Side-chain swaps in an antibody against a DUF5606 protein

The surface this antibody covered on its target, a DUF5606 domain-containing protein from a Bacteroidales bacterium, combined hydrophobic side chains on strands with charged and polar residues in loops and helices. All structures and binding effects described here were computed, and none was measured.

Target sequence: MDLKSILTISGKSGLFQVVSQNKERVIVESLLDKTRLPIYGSHRVSSLADIFIFTETEEKPLKDVLNKIFEIENGNQCIDPKSTDGALREYMGKIVPDYDRSRVYVSDMKKLFSWYNSLLNNDILPIKEEEEGKNNTEDNENTPLE

Starting antibody Fv: VH: EVQLQESGPSLVKPSQTLSLTCSVTGDSSSVNELSWIRKFPGNKLEYMGYIIYRGGTRYHPSLKSRISITRDTSKNQHYLQLSSVTTEDTATYYCANRPLDYWGEGTLVTVSA VL: DIVLTQSPATLSVTPGDSVSLSCRASQSVFFLLHWYQQKSHESPRLLIKYVFFRESGIPSRFSGSGSGTDFTLSINSVETEDFGMYFCQQSRGGIYTFGGGTKLEIK

Folding the sequences together gives this model.
């Protein structure tokens, strides 16, 4: 299961995966508590692969940031998202030293670290690079972390 | 309820920079992310890129060296700049929100000597 | 890039006919596929999002189906107002892509 099959839904906490699709509906399941819900047209759904972290130069794909945390933590849980703002900022600086301090908020960091721990607990990390057409040299730019 | 309107020159010479403005009126709070799309002669659509509320941008890789999308939140305006244009950049240019359910009227830009 | 291939390029039909428009993706887009209509001198109009869900004001004669890489827009009993271009669009990637379009025209 790759990062492109992991979804976020605006207004809902946690991460989701598609578990079934039929002629009229899509059912997703929370990675957090395994509850299932249908997707409706009113939902705003995004692929986790569309997300990036602002830096001082180029935006860094969420995949790379998650894998960096995994490397630094030796495959263990990362900082508790409920840590103090200062601790979260300091930790973020260890993961992405050049993160854009004016555009990456503590609330974004809490989301990132919560997502890391959720993905870890579901055995999805580390994220492997997906092999598709060999001539796809354009990176799909990701939606910034919100 | 929300309206998007492109404005800018309709004729640009090769090698110049194409500059367009998208003005958002009405319920502008419903437009958090803004996209630029162009339609070439022959009805091919190209998603050029977008800007999010906080200013982050993403661009089509083929345009990344020539494109800039910016915004002025105090004016509810978004801007497209495309440098070093050629006749192949002749197209109708649209702004739209993301996820593309509100579109501007479009503006035809012709690149000709 | 995720390439979307639409077929046929043109459909010539008589009002009252039912038609199906195909969109095929170069890789799975799951359910993150959407359909647009564009009539002459108009901006594109979102018809259906997430494969199945008609936008407000879209007639029930429009419906969508498919998953993964193969998707269909169906128009049951075409009306004269339906003639124009139809595009599919994927939102799995951060940079969206569109299909090449299908022109629906009067026979």
């Amino acid at each position: 299961m790759d990062l492109k099959s992991i979804l976020t839904i605006s207004g809902k906490s946690g991460l989701f995966q598609v578990v079934s699709q039929n002629k009229e509906r899509v059912i997703v399941e929370s990675l957090l508590d395994k509850t299932r819900l249908p997707i409706y047209g009113s939902h705003r759904v995004s692929s986790l692969a569309d997300i990036f972290i602002f830096t001082e130069t180029e935006e860094k794909p969420l995949k790379d940031v998650l894998n960096k945390i995994f490397e630094i933590e030796n495959g263990n849980q990362c900082i508790d998202p409920k840590s103090t703002d200062g601790a979260l900022r300091e930790y973020m600086g260890k993961i992405v030293p050049d993160y854009d301090r004016s555009r990456v908020y503590v609330s974004d960091m809490k989301k990132l670290f919560s997502w890391y721990n959720s993905l870890l607990n579901n055995d999805i990390l580390p994220i492997k690079e997906e092999e598709e057409g060999k001539n796809n040299t354009e990176d799909n730019e990701n939606t910034p972390l919100e | 309820e929300v309206q998007l309107q492109e404005s800018g020159p309709s004729l640009v010479k090769p090698s110049q920079t194409l500059s367009l403005t998208c003005s958002v009126t009405g319920d502008s709070s419903s437009v958090n992310e803004l996209s630029w799309i162009r339609k070439f002669p022959g009805n091919k659509l190209e998603y050029m890129g977008y800007i999010i509320y906080r200013g982050g941008t993403r661009y089509h890789p083929s345009l990344k060296s020539r494109i800039s999308i910016t915004r002025d939140t105090s004016k509810n305006q978004h801007y497209l700049q495309l440098s070093s244009v050629t006749t192949e950049d002749t197209a109708t240019y649209y702004c739209a929100n993301r996820p593309l359910d509100y579109w501007g009227e479009g503006t035809l830009v012709t690149v000709s000597a | 890039d995720i390439v979307l291939t639409q077929s046929p390029a043109t459909l010539s039909v008589t009002p009252g006919d039912s038609v199906s428009l195909s969109c095929r993706a170069s890789q799975s887009v799951f359910f993150l596929l959407h359909w647009y209509q564009q009539k002459s001198h108009e901006s594109p109009r979102l018809l259906i999002k997430y494969v199945f869900f008609r936008e407000s004001g879209i007639p029930s004669r429009f419906s969508g189906s498919g998953s993964g890489t193969d998707f269909t827009l169906s128009i049951n009993s075409v009306e004269t107002e339906d003639f124009g271009m139809y595009f599919c669009q994927q939102s799995r990637g951060g940079i969206y892509t569109f299909g090449g379009g299908t022109k629906l025209e009067i026979k």

Numbering ran sequentially along each chain. At the start, the light chain lay against target residues including Lys4, Leu7, Ile39 and Val45, while the heavy chain met target Arg44, Phe52, Phe54, Tyr105 and Asp108. Each round applied swaps to the best design so far, the incumbent, and was judged against it.

Round 1 tried heavy-chain R54V + G56M + light-chain F52P + G93L, and predicted binding was far weaker. Heavy-chain Arg54 had rested against target Tyr105 and formed a salt bridge with Asp108, which valine cannot make. Light-chain Phe52 had covered target Gln21, Lys23 and Glu24. The variant could not be placed reliably on the target, so the cause remained uncertain.

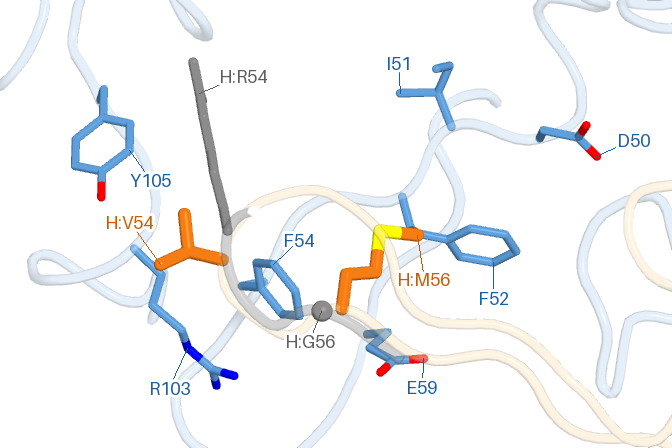
Heavy-chain R54V + G56M near target Phe54, Arg103 and Tyr105, with old side chains gray, new ones orange and target residues blue. Each close-up shows one of several predicted models, with close polar atoms joined by dashes; the description keeps to bonds found in a majority of the models.

In round 2, heavy-chain R54I + light-chain K49R + F52N gave much weaker predicted binding. Isoleucine removed the charge facing target Asp108, asparagine replaced an aromatic contact with a small polar group, and arginine displaced a framework lysine that had hydrogen-bonded to the backbone of target Gly41. No dependable model of the complex emerged to show which mattered.

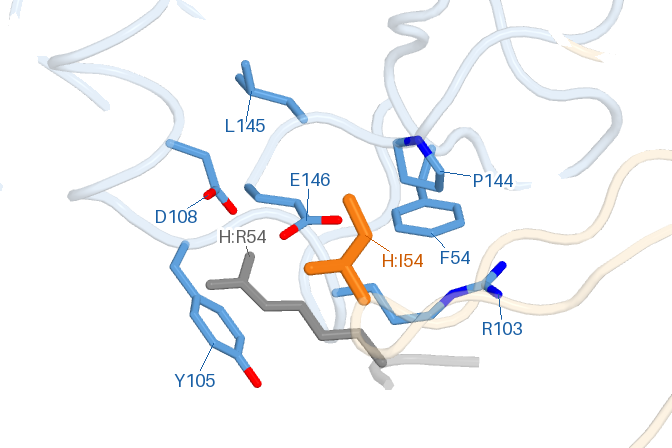
Heavy-chain R54I, laid onto the earlier design's pose, beside target Tyr105 and Asp108.

Round 3 combined heavy-chain Y50W + R58P + light-chain F53T + G93D, and predicted binding weakened. The tryptophan reached target Thr143, but proline gave up the arginine's contact with target Phe52 and its salt bridge to Glu141. Light-chain Phe53 had spanned target Ile39, Tyr40 and Gly41, whereas threonine met only Gly41. Shortening these two side chains probably cost more than the tryptophan added.

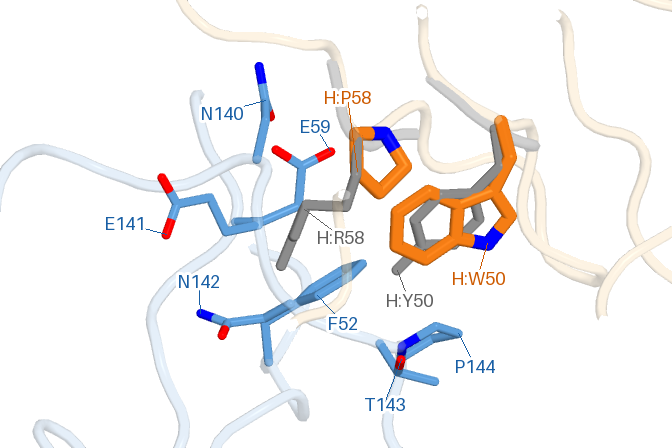
Heavy-chain R58P + Y50W with target Phe52, Glu141 and Thr143.

Light-chain Y50V, alone in round 4, made predicted binding far weaker. This CDR-L2 tyrosine had lain against target Val45 and hydrogen-bonded to the backbone of His43 and Val45. Valine has neither its reach nor its hydroxyl, a likely explanation, although the variant's position on the target was too uncertain to inspect.

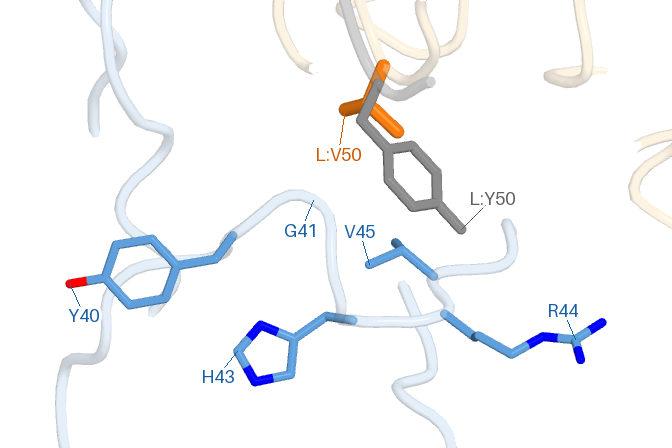
Light-chain Y50V beside target His43, Arg44 and Val45.

With heavy-chain G56P + light-chain F52L + S91Y in round 5, predicted binding was weaker. Proline gained contact with target Phe54, while the new tyrosine only grazed target Val45. Leucine kept target Lys23 but traded Gln21 and Glu24 for Arg25, and the salt bridge from light-chain Arg92 to target Asp2 disappeared. These mixed changes pointed to no single cause.

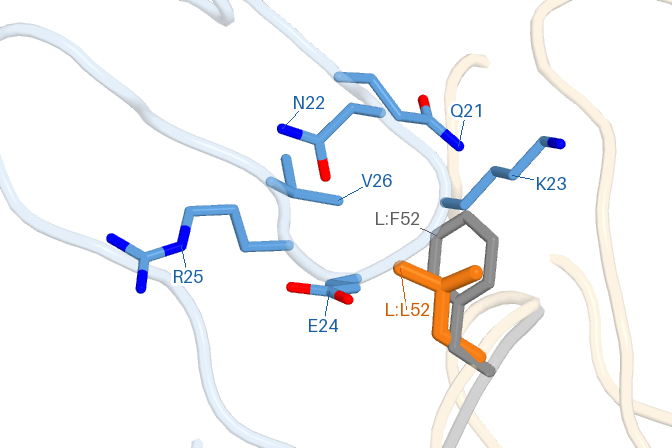
Light-chain F52L near target Gln21, Lys23, Glu24 and Arg25.

Round 6 tested light-chain F31L, which weakened predicted binding. The CDR-L1 phenylalanine had filled a hydrophobic patch of target Leu7, Val18, Val26, Ile39 and Val45, but leucine merely brushed Leu7 and Val18. Neighboring contacts shifted too. Hydrophobicity alone was apparently insufficient here without the ring's size and shape.

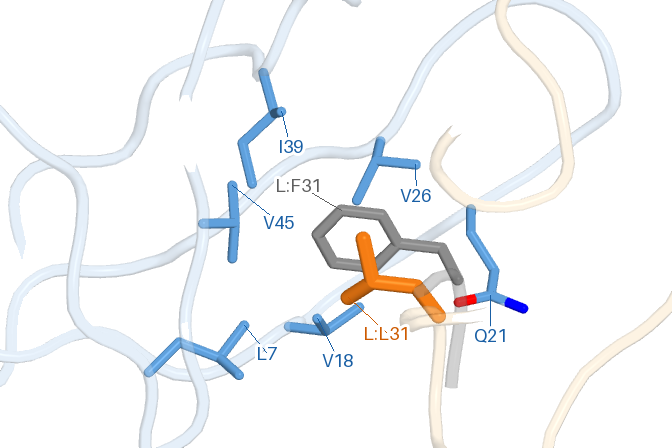
Light-chain F31L among target Leu7, Val18, Val26, Ile39 and Val45.

Heavy-chain Y50K + light-chain F30R + S91D followed in round 7, with far weaker predicted binding. All three swaps introduced charges. Light-chain Phe30 had leaned on target Lys4 and Ser5, so an arginine there may have been repelled by the lysine, but there was no trustworthy structure to check.

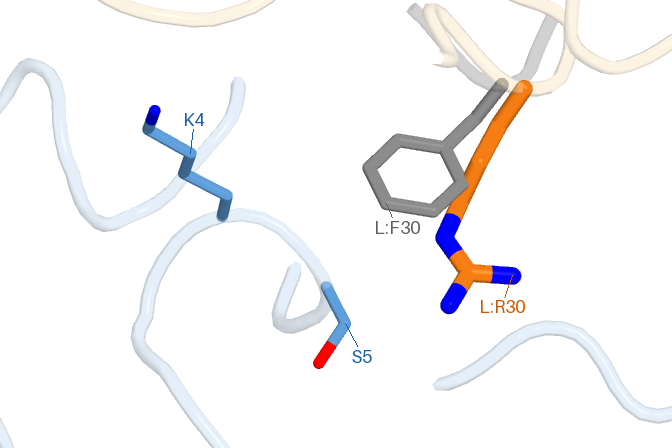
Light-chain F30R next to target Lys4 and Ser5.

Round 8 brought light-chain Q27E + K49Y + G93K, and predicted binding came out weaker. Glutamate gained a salt bridge with target Lys4, tyrosine preserved the hydrogen bond to target Gly41, and lysine stayed at the margin of target Asp50. The contacts did not explain the decline.

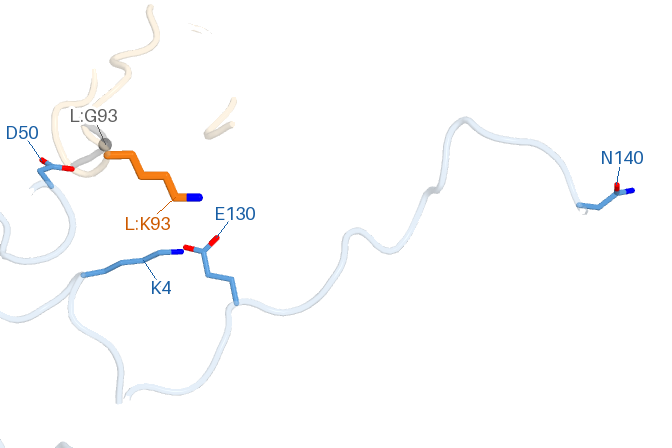
Light-chain G93K with target Lys4, Asp50 and Glu130.

In round 9, heavy-chain E33R + I52L + R54Y + Y59N left predicted binding much weaker. Heavy-chain Glu33 had paired with target Arg44, and heavy-chain Arg54 with target Asp108. Reversing one charge and removing the other plausibly broke both bridges, though the new complex could not be modelled with confidence.

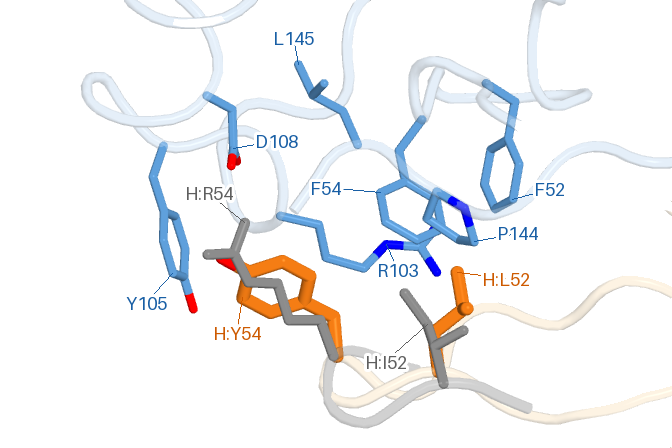
Heavy-chain R54Y + I52L, laid onto the earlier design's pose, near target Phe54, Tyr105 and Asp108.

Round 10 tried heavy-chain D101E + light-chain L32F + R92L, and predicted binding was stronger. Light-chain Leu32 had scarcely reached target Val45, whereas phenylalanine settled against Leu7, Val45 and Ser46. Replacing light-chain Arg92 sacrificed the bridge to target Asp2 but removed a positive charge close to target Lys4. Heavy-chain position 101 made no lasting contact either way. Fuller packing and less repulsion may both have helped, and this variant replaced the starting design as the incumbent.

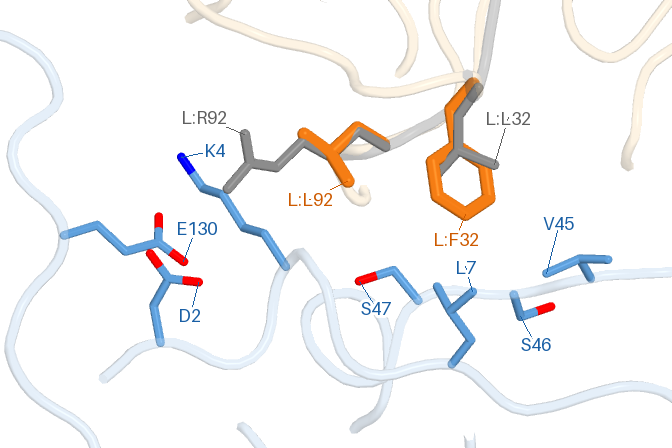
Light-chain R92L + L32F with target Asp2, Lys4, Leu7, Val45 and Ser46.

Light-chain F30L, alone in round 11, strengthened predicted binding and was kept. Leucine still rested on target Lys4 and Ser5, while a backbone hydrogen bond to target Gln21 was lost. The ring was evidently dispensable here, but the contacts did not reveal why leucine did better.

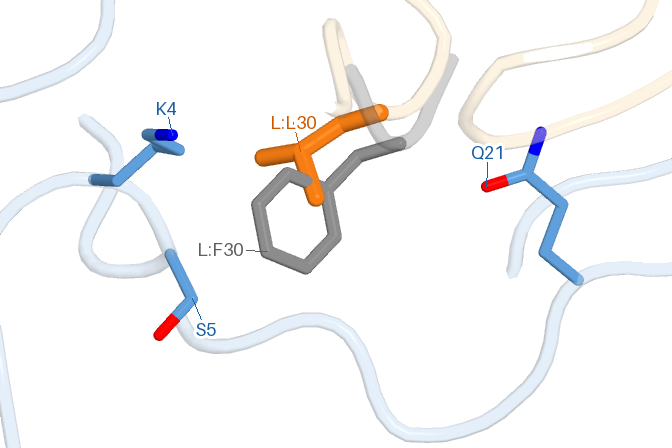
Light-chain F30L beside target Lys4, Ser5 and Gln21.

With light-chain S28T + L92H + G93K in round 12, predicted binding became far weaker. Histidine maintained contact with target Lys4, and the new lysine formed a salt bridge with target Glu130. However, light-chain Gln27 lost its hydrogen bond to target Lys4, and the threonine made no persistent contact. A looser hold on Lys4 may have contributed, without clearly accounting for so large a drop.

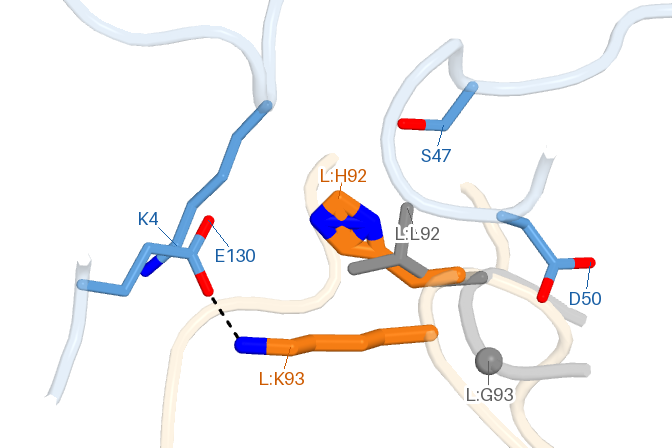
Light-chain G93K + L92H near target Lys4, Asp50 and Glu130.

Round 13 combined heavy-chain G56F + T57A + light-chain S91A + G93I, giving stronger predicted binding. In CDR-H2, glycine had hardly met target Phe54 and Arg103, but phenylalanine lay against both, as suits a ring beside aromatic and arginine side chains. Neither alanine held a contact, and isoleucine only skimmed target Ala49 and Asp50. Backbone hydrogen bonds also appeared from light-chain Ser28 and Gly66 to target Lys4 and Gln21, respectively. The ring was a plausible contributor but was not tested alone, and all four swaps entered the incumbent.

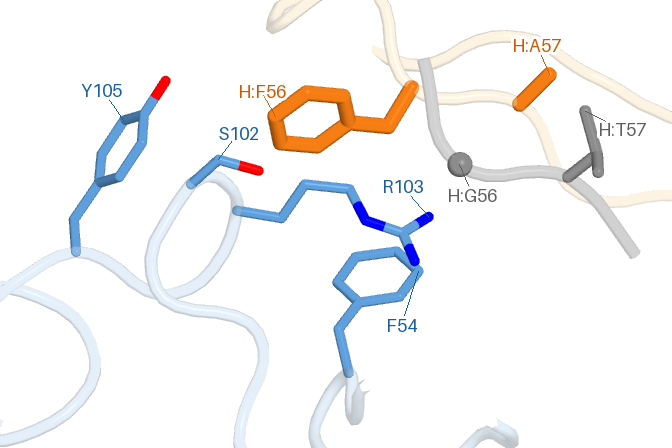
Heavy-chain G56F + T57A with target Phe54 and Arg103.

Heavy-chain N32D in round 14 left predicted binding essentially unchanged. Neither residue at this CDR-H1 position engaged the target consistently. A salt bridge appeared between heavy-chain Glu101 and target Arg44 without evident benefit, and the incumbent stayed.

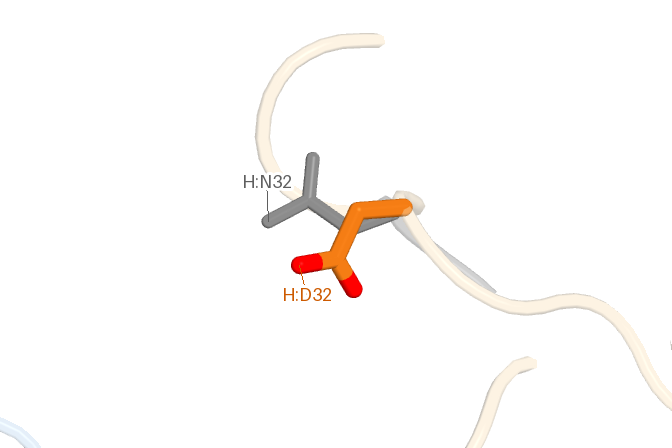
Heavy-chain N32D, with no target residue close enough to be drawn.

Round 15 tested heavy-chain F56W + light-chain F32L + Y50N + L92K, and predicted binding was much weaker. Tryptophan retained target Phe54 and Arg103, but leucine lost target Leu7, Ser46 and Ser47. Asparagine gave up the tyrosine's packing and hydrogen bond at target Val45, and light-chain positions 28, 30 and 92 lost contacts with target Lys4. The damage therefore probably came from the light chain, in keeping with round 4.

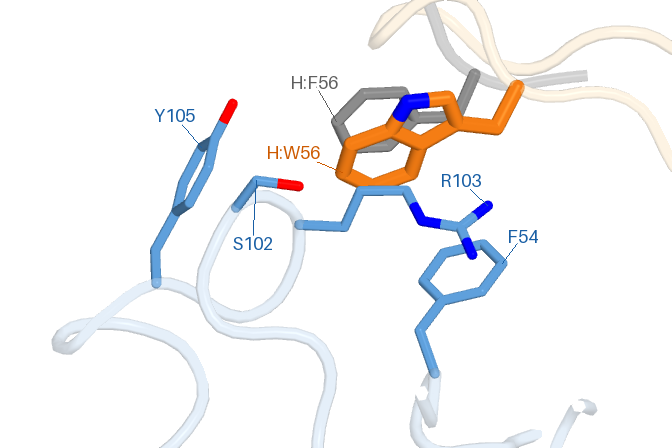
Heavy-chain F56W beside target Phe54 and Arg103.

The best design overall was the incumbent from round 13, carrying heavy-chain G56F + T57A + D101E + light-chain F30L + L32F + S91A + R92L + G93I. Its interface was modelled confidently, and its predicted binding was far stronger than that of the starting antibody.

Final sequence: VH: EVQLQESGPSLVKPSQTLSLTCSVTGDSSSVNELSWIRKFPGNKLEYMGYIIYRGFARYHPSLKSRISITRDTSKNQHYLQLSSVTTEDTATYYCANRPLEYWGEGTLVTVSA VL: DIVLTQSPATLSVTPGDSVSLSCRASQSVLFFLHWYQQKSHESPRLLIKYVFFRESGIPSRFSGSGSGTDFTLSINSVETEDFGMYFCQQALIGIYTFGGGTKLEIK

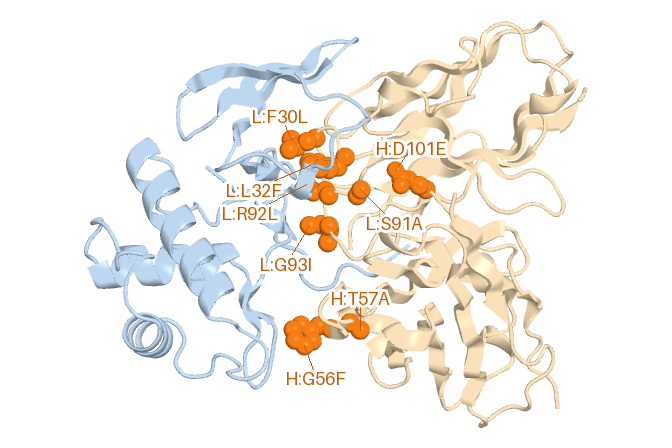
The whole final complex, with the target pale blue, the binder pale orange and side chains that differ from the start as orange spheres.

Against this target, the predictions favored aromatic cover of the patch around Leu7, Ile39 and Val45, supplied by light-chain Phe31, Phe32, Tyr50 and Phe53. Single swaps argued most directly against shrinking Phe31 or Tyr50. Near target Lys4, they favored uncharged side chains, with leucine at light-chain positions 30 and 92, although only the former was tested alone.

On the heavy chain, the favored design paired Glu33 with target Arg44, Arg54 with target Asp108, and Arg58 with target Asp50 and Glu59, and set a ring at position 56 against target Phe54 and Arg103. With the caution that combined swaps require, the predictions argued against removing those charges, replacing light-chain Phe52, or putting a charge at light-chain position 93. New salt bridges did not reliably strengthen predicted binding, which fared best with nonpolar side chains sized to the surface beneath them.